Designing an antibody against a HIRAN domain from Parafrankia

This site on a HIRAN domain-containing protein from Parafrankia poses a mixed chemical problem. An acidic, serine-containing stretch lies beside exposed leucine and aromatic side chains. An antibody Fv must cover the greasy surface while finding partners for the polar groups it takes away from water. Every structure and binding outcome described here comes from computation, not measurement.

Target sequence: MGRRWPTNAAGQTYGSLSDVDEAGDEPDLYLAQATNGRTGYLNRAECEAATGGTVSTLEEAAAWNRRLADLAAAGETISVPVYAEDGRTVVGRFEFANPAQGRVRPRPQRPPRSE

Starting Fv: VH: QVQLQQSDAELVKPGASVKISCKASGYTFTSFAIHWAKQKPEQGLEWIGYIYPRWLMIKYNEKFKGKATLTADKSSSTAYMQLNSLTSEDSAVYFCKRDGRDHWGQGTTLTVSS VL: DIQMTQSPASLSVSVGETVTITCRASENIDNGLAWYQQKQGKSPQLLVYAASNLADGVPSRFSGSGSGTQYSLKINSLQSEDFGSYYCQHNSDFPFTFGGGTRLEIK

Predicted starting complex, target first:
Amino acid sequence: MGRRWPTNAAGQTYGSLSDVDEAGDEPDLYLAQATNGRTGYLNRAECEAATGGTVSTLEEAAAWNRRLADLAAAGETISVPVYAEDGRTVVGRFEFANPAQGRVRPRPQRPPRSE
Amino acid sequence: QVQLQQSDAELVKPGASVKISCKASGYTFTSFAIHWAKQKPEQGLEWIGYIYPRWLMIKYNEKFKGKATLTADKSSSTAYMQLNSLTSEDSAVYFCKRDGRDHWGQGTTLTVSS
Amino acid sequence: DIQMTQSPASLSVSVGETVTITCRASENIDNGLAWYQQKQGKSPQLLVYAASNLADGVPSRFSGSGSGTQYSLKINSLQSEDFGSYYCQHNSDFPFTFGGGTRLEIK
Repeated sequence: MGRRWPTNAAGQTYGSLSDVDEAGDEPDLYLAQATNGRTGYLNRAECEAATGGTVSTLEEAAAWNRRLADLAAAGETISVPVYAEDGRTVVGRFEFANPAQGRVRPRPQRPPRSE
Repeated sequence: QVQLQQSDAELVKPGASVKISCKASGYTFTSFAIHWAKQKPEQGLEWIGYIYPRWLMIKYNEKFKGKATLTADKSSSTAYMQLNSLTSEDSAVYFCKRDGRDHWGQGTTLTVSS
Repeated sequence: DIQMTQSPASLSVSVGETVTITCRASENIDNGLAWYQQKQGKSPQLLVYAASNLADGVPSRFSGSGSGTQYSLKINSLQSEDFGSYYCQHNSDFPFTFGGGTRLEIK
């Protein structure tokens, strides 16, 4: 299949991770199943943003970690829309694991230690 | 050269847990999902699920939810599958496979013996 | 779940013959289908992806075809090294199910 992904009317490429041949050859939209059981597509850029992939400075990393801790404390998940192949019609949502929430041993309410 | 090296064969008792490893090399670990498959003699192949290390995105075959737990360690480029509450039905060869073209681990044989 | 019905379950054929193995999906899988060969005691090896594309290094005597719900793997002029098991797998929807397999024995 090479780099010839099908393209929707908006010019976005779409397909399955199982068909990616090389790093950097990813489609714009990835096949996924929403929490409601419907199959659709995740937007790659939205997933990168939702999982901290756009964080590039120490300030951004600290803000990102505070956001994860706040979501975990609120009992909220990290989620993004799942789209139809048109890239805009929402068919459901997809949830990512929050590292702060997935670690249940300590409650993340303590201030940082001075060290 | 892409390589997936799986952990050694396991002989375990019913009720135990086992953690099978799949060490990746020769490519950027975070760029591809790792799939897991089960093969019992005479029963063919079953897809268990995948993990995409970049986002720790996991999808299970519903048949294996609760039985299998997929994790990945980016720093060691290693994917793991833990199998819980083992029974004789879990005796099989387990494969990891990278997304894209034809990169399989060598298989890990699990024998659950009462 | 999309069911993959693979046939035949086994074949005994001679070197030089032509073999066709089929997979039928219970729903349209839109060419999201791979074929694998597995030798005794080894990992599967990819032959065909996206229904009709040969993987690197696969001899041209192998070909994949089909669309919708019906797909075939054809092996022209069988060689002795072609014996083993063959599986289809789809990646159109979750879970990514395999066909039941075809054991190809060469006499």

H: and L: mark the antibody's heavy and light chains, and residues without a prefix belong to the target. Numbering is sequential along each chain. Each candidate is made from, and compared with, the best design so far, called the parent.

In the starting model, CDR-H1 lies against the V20–A23 loop. CDR-H2 reaches the helix bearing E48 and the aromatic residues nearby, CDR-H3 rests on L17 and S18, and CDR-L3 spans S18, D19, the L31–Q33 strand and T39.

Candidate 1. The framework residue L:Y49 has no stable contact with the target. What happens when L:Y49F removes its hydroxyl?

Prediction: The candidate comes out about level with the parent, which is kept. The phenylalanine makes no lasting contact either, so the hydroxyl seems to matter little here.

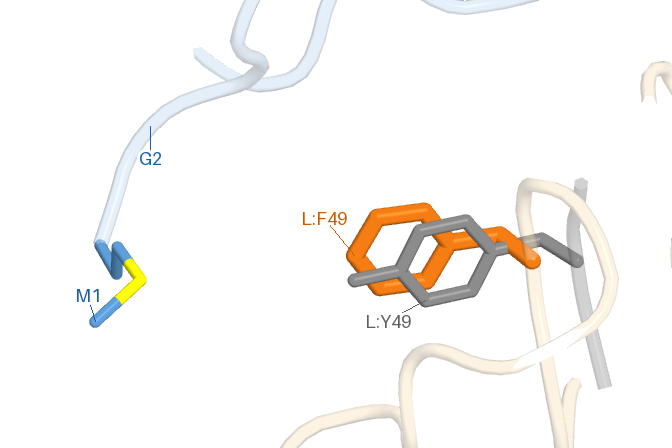
L:Y49F is shown near M1 and G2, with the old side chain gray, the new one orange and target residues blue. Dashes in these pictures mark polar contacts in a single prediction; a bond that most other predictions lack is treated as absent in the text.

Candidate 2. H:W55 in CDR-H2 packs against Y30, R44, C47, E48, T51 and F96, while H:R101 in CDR-H3 only grazes V20 and D21. How does H:W55F with H:R101N fare?

Prediction: This pair comes out behind. Phenylalanine keeps most of the tryptophan's neighbours but loses R44, asparagine still grazes the loop, and H:M57 gains contact with L42. A smaller ring may cover the patch less well, or the lost positive charge may matter beside the acidic loop. The candidate cannot separate these effects.

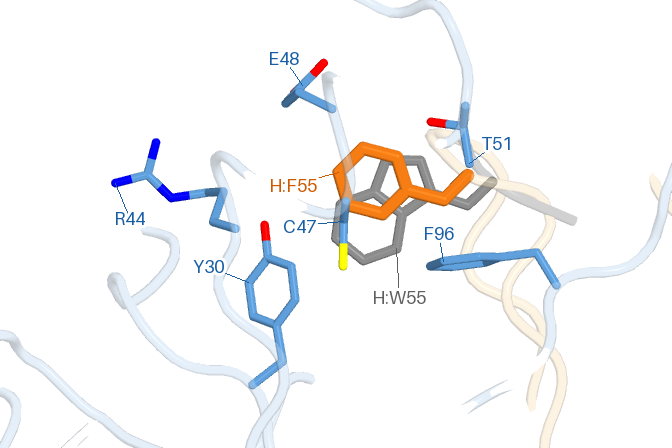
H:W55F is shown with Y30, R44, C47, E48, T51 and F96.

Candidate 3. H:R54 in CDR-H2 forms a salt bridge with E48, and H:G100 in CDR-H3 brushes S18 and V20. What follows from H:R54L and H:G100S together?

Prediction: The candidate falls far behind, and its placement on the target is uncertain. Leucine cannot pair with E48, and serine may crowd a spot suited to glycine. Either could be responsible.

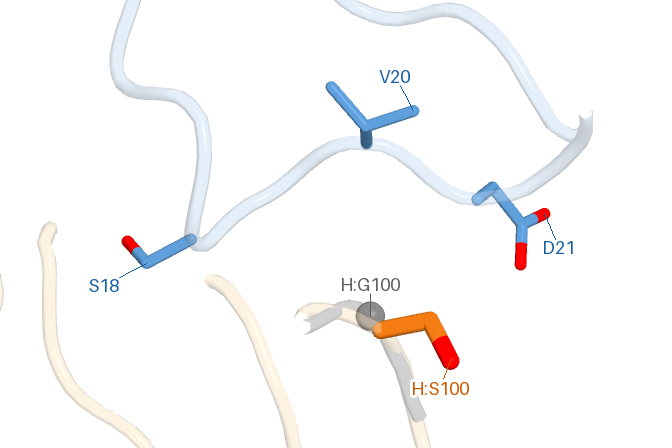
H:G100S is shown with S18, V20 and D21.

Candidate 4. L:D93 in CDR-L3 packs against T39 and hydrogen-bonds to it. What does L:D93Y do?

Prediction: This single change comes out far behind, with no reliable model of the complex. A bulky, rigid ring may fit poorly beside T39 or disturb CDR-L3, but there are no dependable contacts to confirm this.

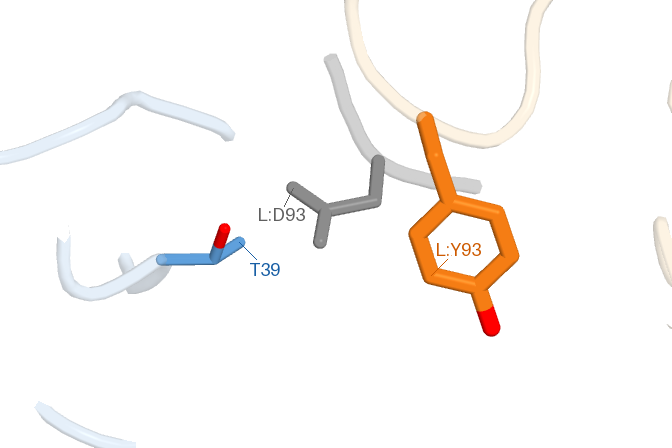
L:D93Y is shown with T39.

Candidate 5. H:W55 covers the patch around Y30, C47 and F96, H:G100 sits lightly by S18 and V20, and L:S92 in CDR-L3 grazes L31. Where do H:W55L, H:G100T and L:S92Y leave the design?

Prediction: They leave it behind the parent, without a well-defined binding position. Leucine offers much less flat surface than tryptophan, a plausible cost that agrees with candidate 2, although the other changes may contribute.

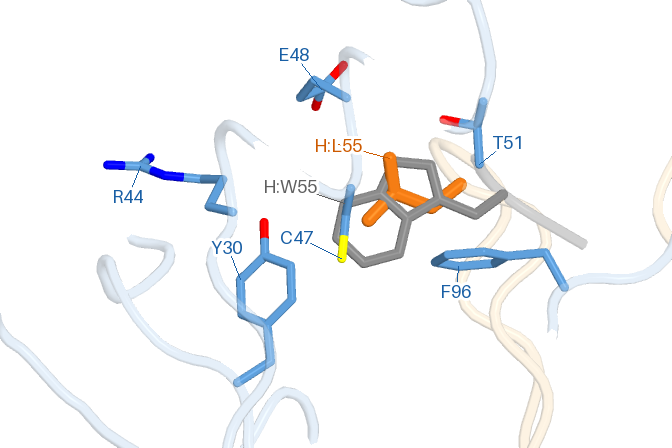
H:W55L is shown with Y30, R44, C47, E48, T51 and F96.

Candidate 6. L:S92 makes only that glancing contact with L31. What is the effect of L:S92D alone?

Prediction: Aspartate comes out behind, and the complex cannot be modelled with confidence. Extra negative charge may be unwelcome facing an acidic site, though the serine's faint contact explains little.

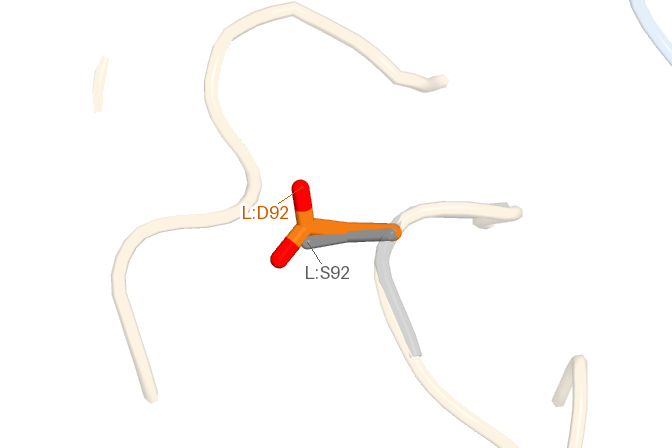
L:S92D is shown, with no target residue close enough to be drawn.

Candidate 7. H:M57 in CDR-H2 packs against F94 of the target. How does the shorter, branched side chain of H:M57V compare?

Prediction: The parent stays, as valine comes out behind. It touches both F94 and F96, and L:Y49 picks up R3, so the contacts do not account for the loss. Flexible methionine may simply mould to the aromatic surface better.

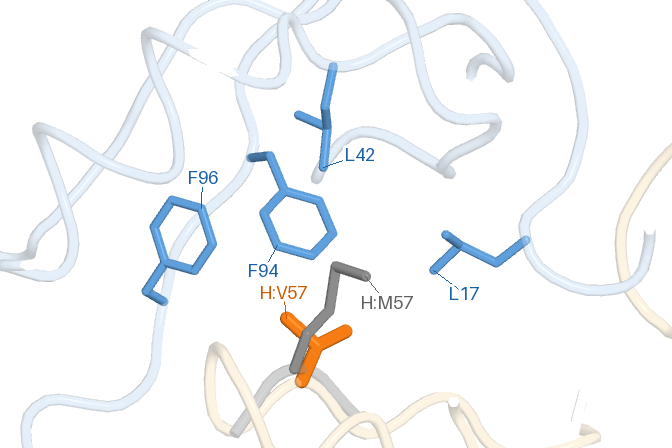
H:M57V is shown with L17, L42, F94 and F96.

Candidate 8. H:K59 packs against and hydrogen-bonds to Q33, L:D93 does the same with T39, and L:S92 skims L31. What comes of combining H:K59T, L:S92W and L:D93K?

Prediction: The combination comes out ahead and becomes the parent. Threonine only grazes Q33 and F94, tryptophan only grazes L31, and lysine packs on T39 without the hydrogen bond. These contacts do not explain the gain. Replacing an acid with a base in CDR-L3 may suit this target, but no single change can be credited. Losing the T39 hydrogen bond now looks insufficient to explain candidate 4.

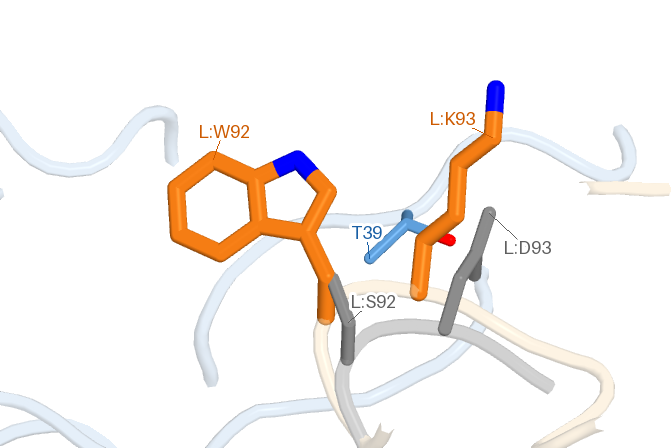
L:D93K and L:S92W are shown with T39.

Candidate 9. L:F96 in CDR-L3 packs against L31. What happens when L:F96R puts a charged side chain in its place?

Prediction: Arginine comes out ahead and is carried forward. It gives up L31 and hydrogen-bonds to S16 and S18. H:D99 also gains a hydrogen bond to S18 as L:N91 loses its own, and H:F32 gains packing on V20. The likely reason is that a long hydrogen-bond donor can reach and satisfy the serines, which phenylalanine cannot do.

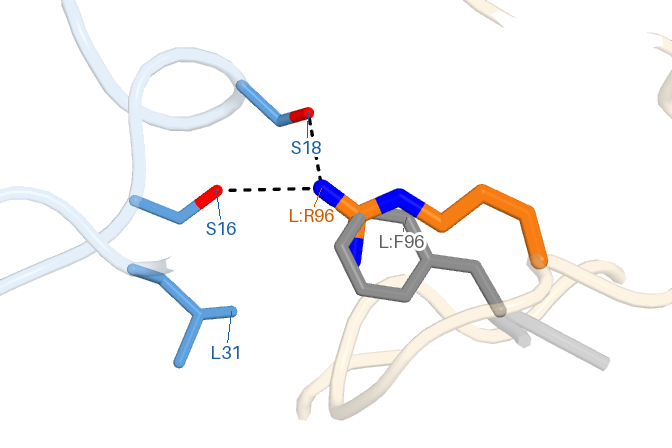
L:F96R is shown with S16, S18 and L31.

Candidate 10. In CDR-H2, H:L56 lightly touches A97, and H:M57 now packs against both F94 and F96. How do the aromatic replacements H:L56W and H:M57Y perform?

Prediction: Together they come out far behind, with no trustworthy placement. Adjacent large rings may overcrowd the loop. Neither change is tested alone, but the result fits a preference for flexible methionine at H:57.

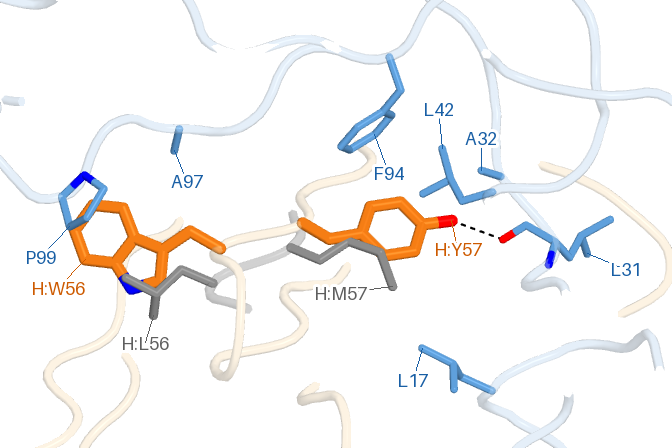
H:M57Y and H:L56W are shown with L17, L31, A32, L42, F94, A97 and P99.

Candidate 11. H:F32 packs along V20, D21 and E22, H:Y50 brushes L17 and L31, and L:F94 lies on L31, A32 and Q33. What results from H:F32I, H:Y50H and L:F94K?

Prediction: The design drops far behind, and how it would sit on the target is unclear. Removing the phenyl rings from both the loop and the strand probably costs packing, though the loss cannot be assigned to one position.

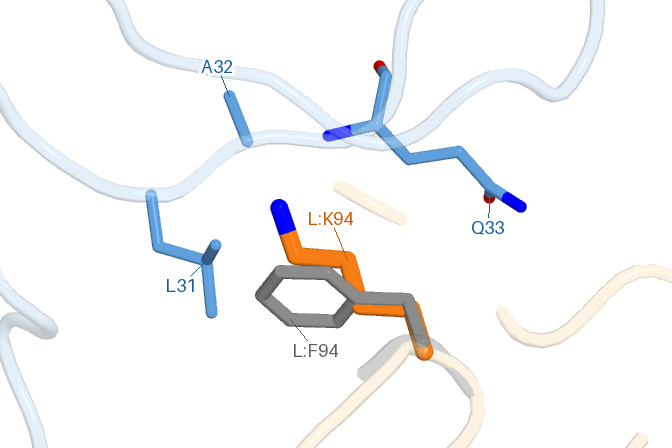
L:F94K is shown with L31, A32 and Q33, with the variant laid onto the parent's pose.

Candidate 12. L:R96 hydrogen-bonds to S16 and S18. How does L:R96Y, which offers both a ring and a hydroxyl, compare?

Prediction: Tyrosine comes out behind, so arginine stays. The new residue keeps the S16 hydrogen bond and restores packing on L31, but misses S18. With candidate 9, this suggests that reaching S18, carrying positive charge, or both, outweighs covering L31 from this position.

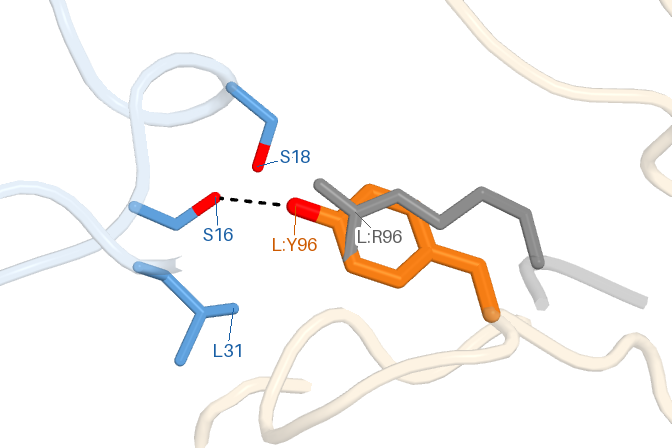
L:R96Y is shown with S16, S18 and L31.

Candidate 13. L:N91 packs against S18, and L:F94 against L31, A32 and Q33. What do L:N91Q and L:F94Y do together?

Prediction: Both changes are carried forward, because the pair comes out ahead. Glutamine has no persistent target contact. Tyrosine keeps the packing on L31 and A32 and makes a hydrogen bond with Q33 that involves the backbone. That added polar contact is a plausible source of the gain, although the glutamine may help indirectly.

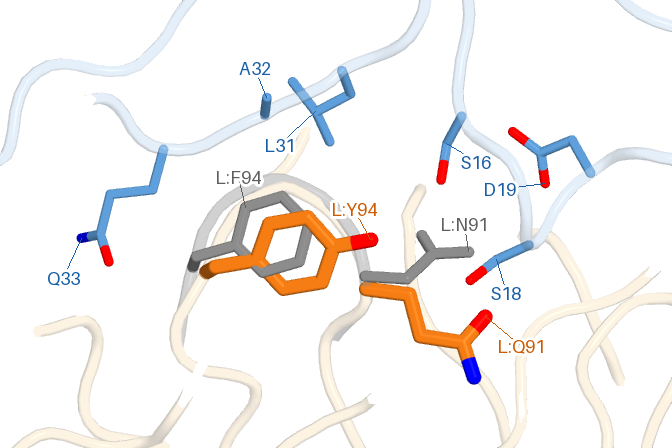
L:F94Y and L:N91Q are shown with S16, S18, D19, L31, A32 and Q33.

Candidate 14. In the current parent, H:R101 forms salt bridges with D19 and D21 and hydrogen-bonds to the S18 backbone. H:Y50 grazes L17, and L:Y94 engages L31, A32 and Q33. How does the set H:Y50M, H:R101L and L:Y94L fare?

Prediction: It comes out far behind, with no convincing bound arrangement. Leucine can supply neither the arginine's charge pairing nor the tyrosine's ring and hydroxyl, so several losses may add up.

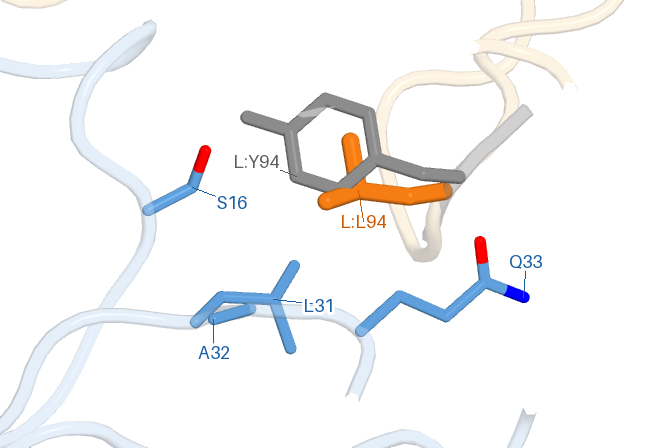
L:Y94L is shown with S16, L31, A32 and Q33.

Candidate 15. H:T28 makes no consistent target contact, L:W92 skims L31, and H:R101 engages S18, D19 and D21. What is the outcome of H:T28H, H:R101L and L:W92V?

Prediction: These changes put the candidate far behind, and its position is again unresolved. H:R101L, shared with candidate 14, is the leading suspect because the other replaced residues make little or no contact. It is never tested alone, however.

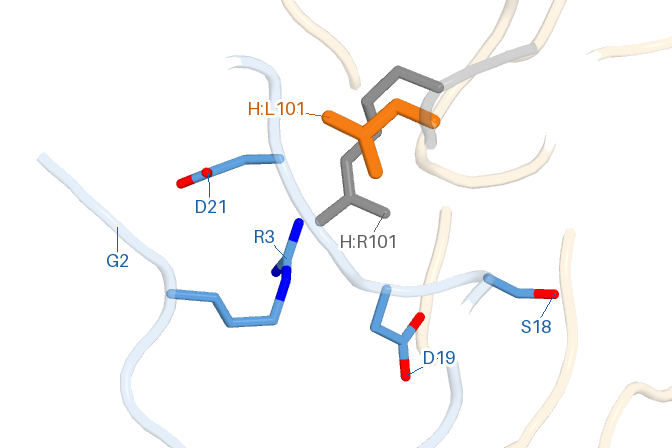
H:R101L is shown with G2, R3, S18, D19 and D21.

Candidate 13 is the best design overall. It carries H:K59T, L:N91Q, L:S92W, L:D93K, L:F94Y and L:F96R, comes out far ahead of the start in the prediction, and has a confidently modelled interface.

Final Fv: VH: QVQLQQSDAELVKPGASVKISCKASGYTFTSFAIHWAKQKPEQGLEWIGYIYPRWLMITYNEKFKGKATLTADKSSSTAYMQLNSLTSEDSAVYFCKRDGRDHWGQGTTLTVSS VL: DIQMTQSPASLSVSVGETVTITCRASENIDNGLAWYQQKQGKSPQLLVYAASNLADGVPSRFSGSGSGTQYSLKINSLQSEDFGSYYCQHQWKYPRTFGGGTRLEIK

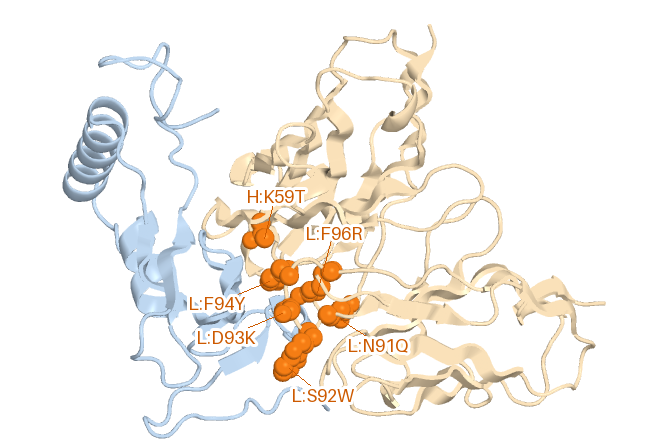
The final complex is shown with the target pale blue, the binder pale orange and the side chains that differ from the start as orange spheres.

What does this target want from a binder? The predictions favor long, basic hydrogen-bond donors facing the S16–D21 stretch. In the final model, L:R96 bonds to S18, as does H:D99, while H:R101 pairs with D19 and D21. At the helix, H:R54 pairs with E48, and H:W55 hydrogen-bonds to E48 while spreading its broad ring over the patch around Y30, C47 and F96.

Elsewhere the predictions favor aromatic packing: H:F32 along V20–E22, H:Y52 on L17 and L:Y94 on the L31–Q33 strand, with flexible H:M57 against F94 and F96. Single changes argue against aspartate at L:92, tyrosine at L:93, valine at H:57, and phenylalanine or tyrosine at L:96. Combined changes warn, less directly, against shrinking H:W55, enlarging H:G100, crowding H:56 and H:57, giving up the rings at H:32 and L:94, or replacing the interface arginines with leucine.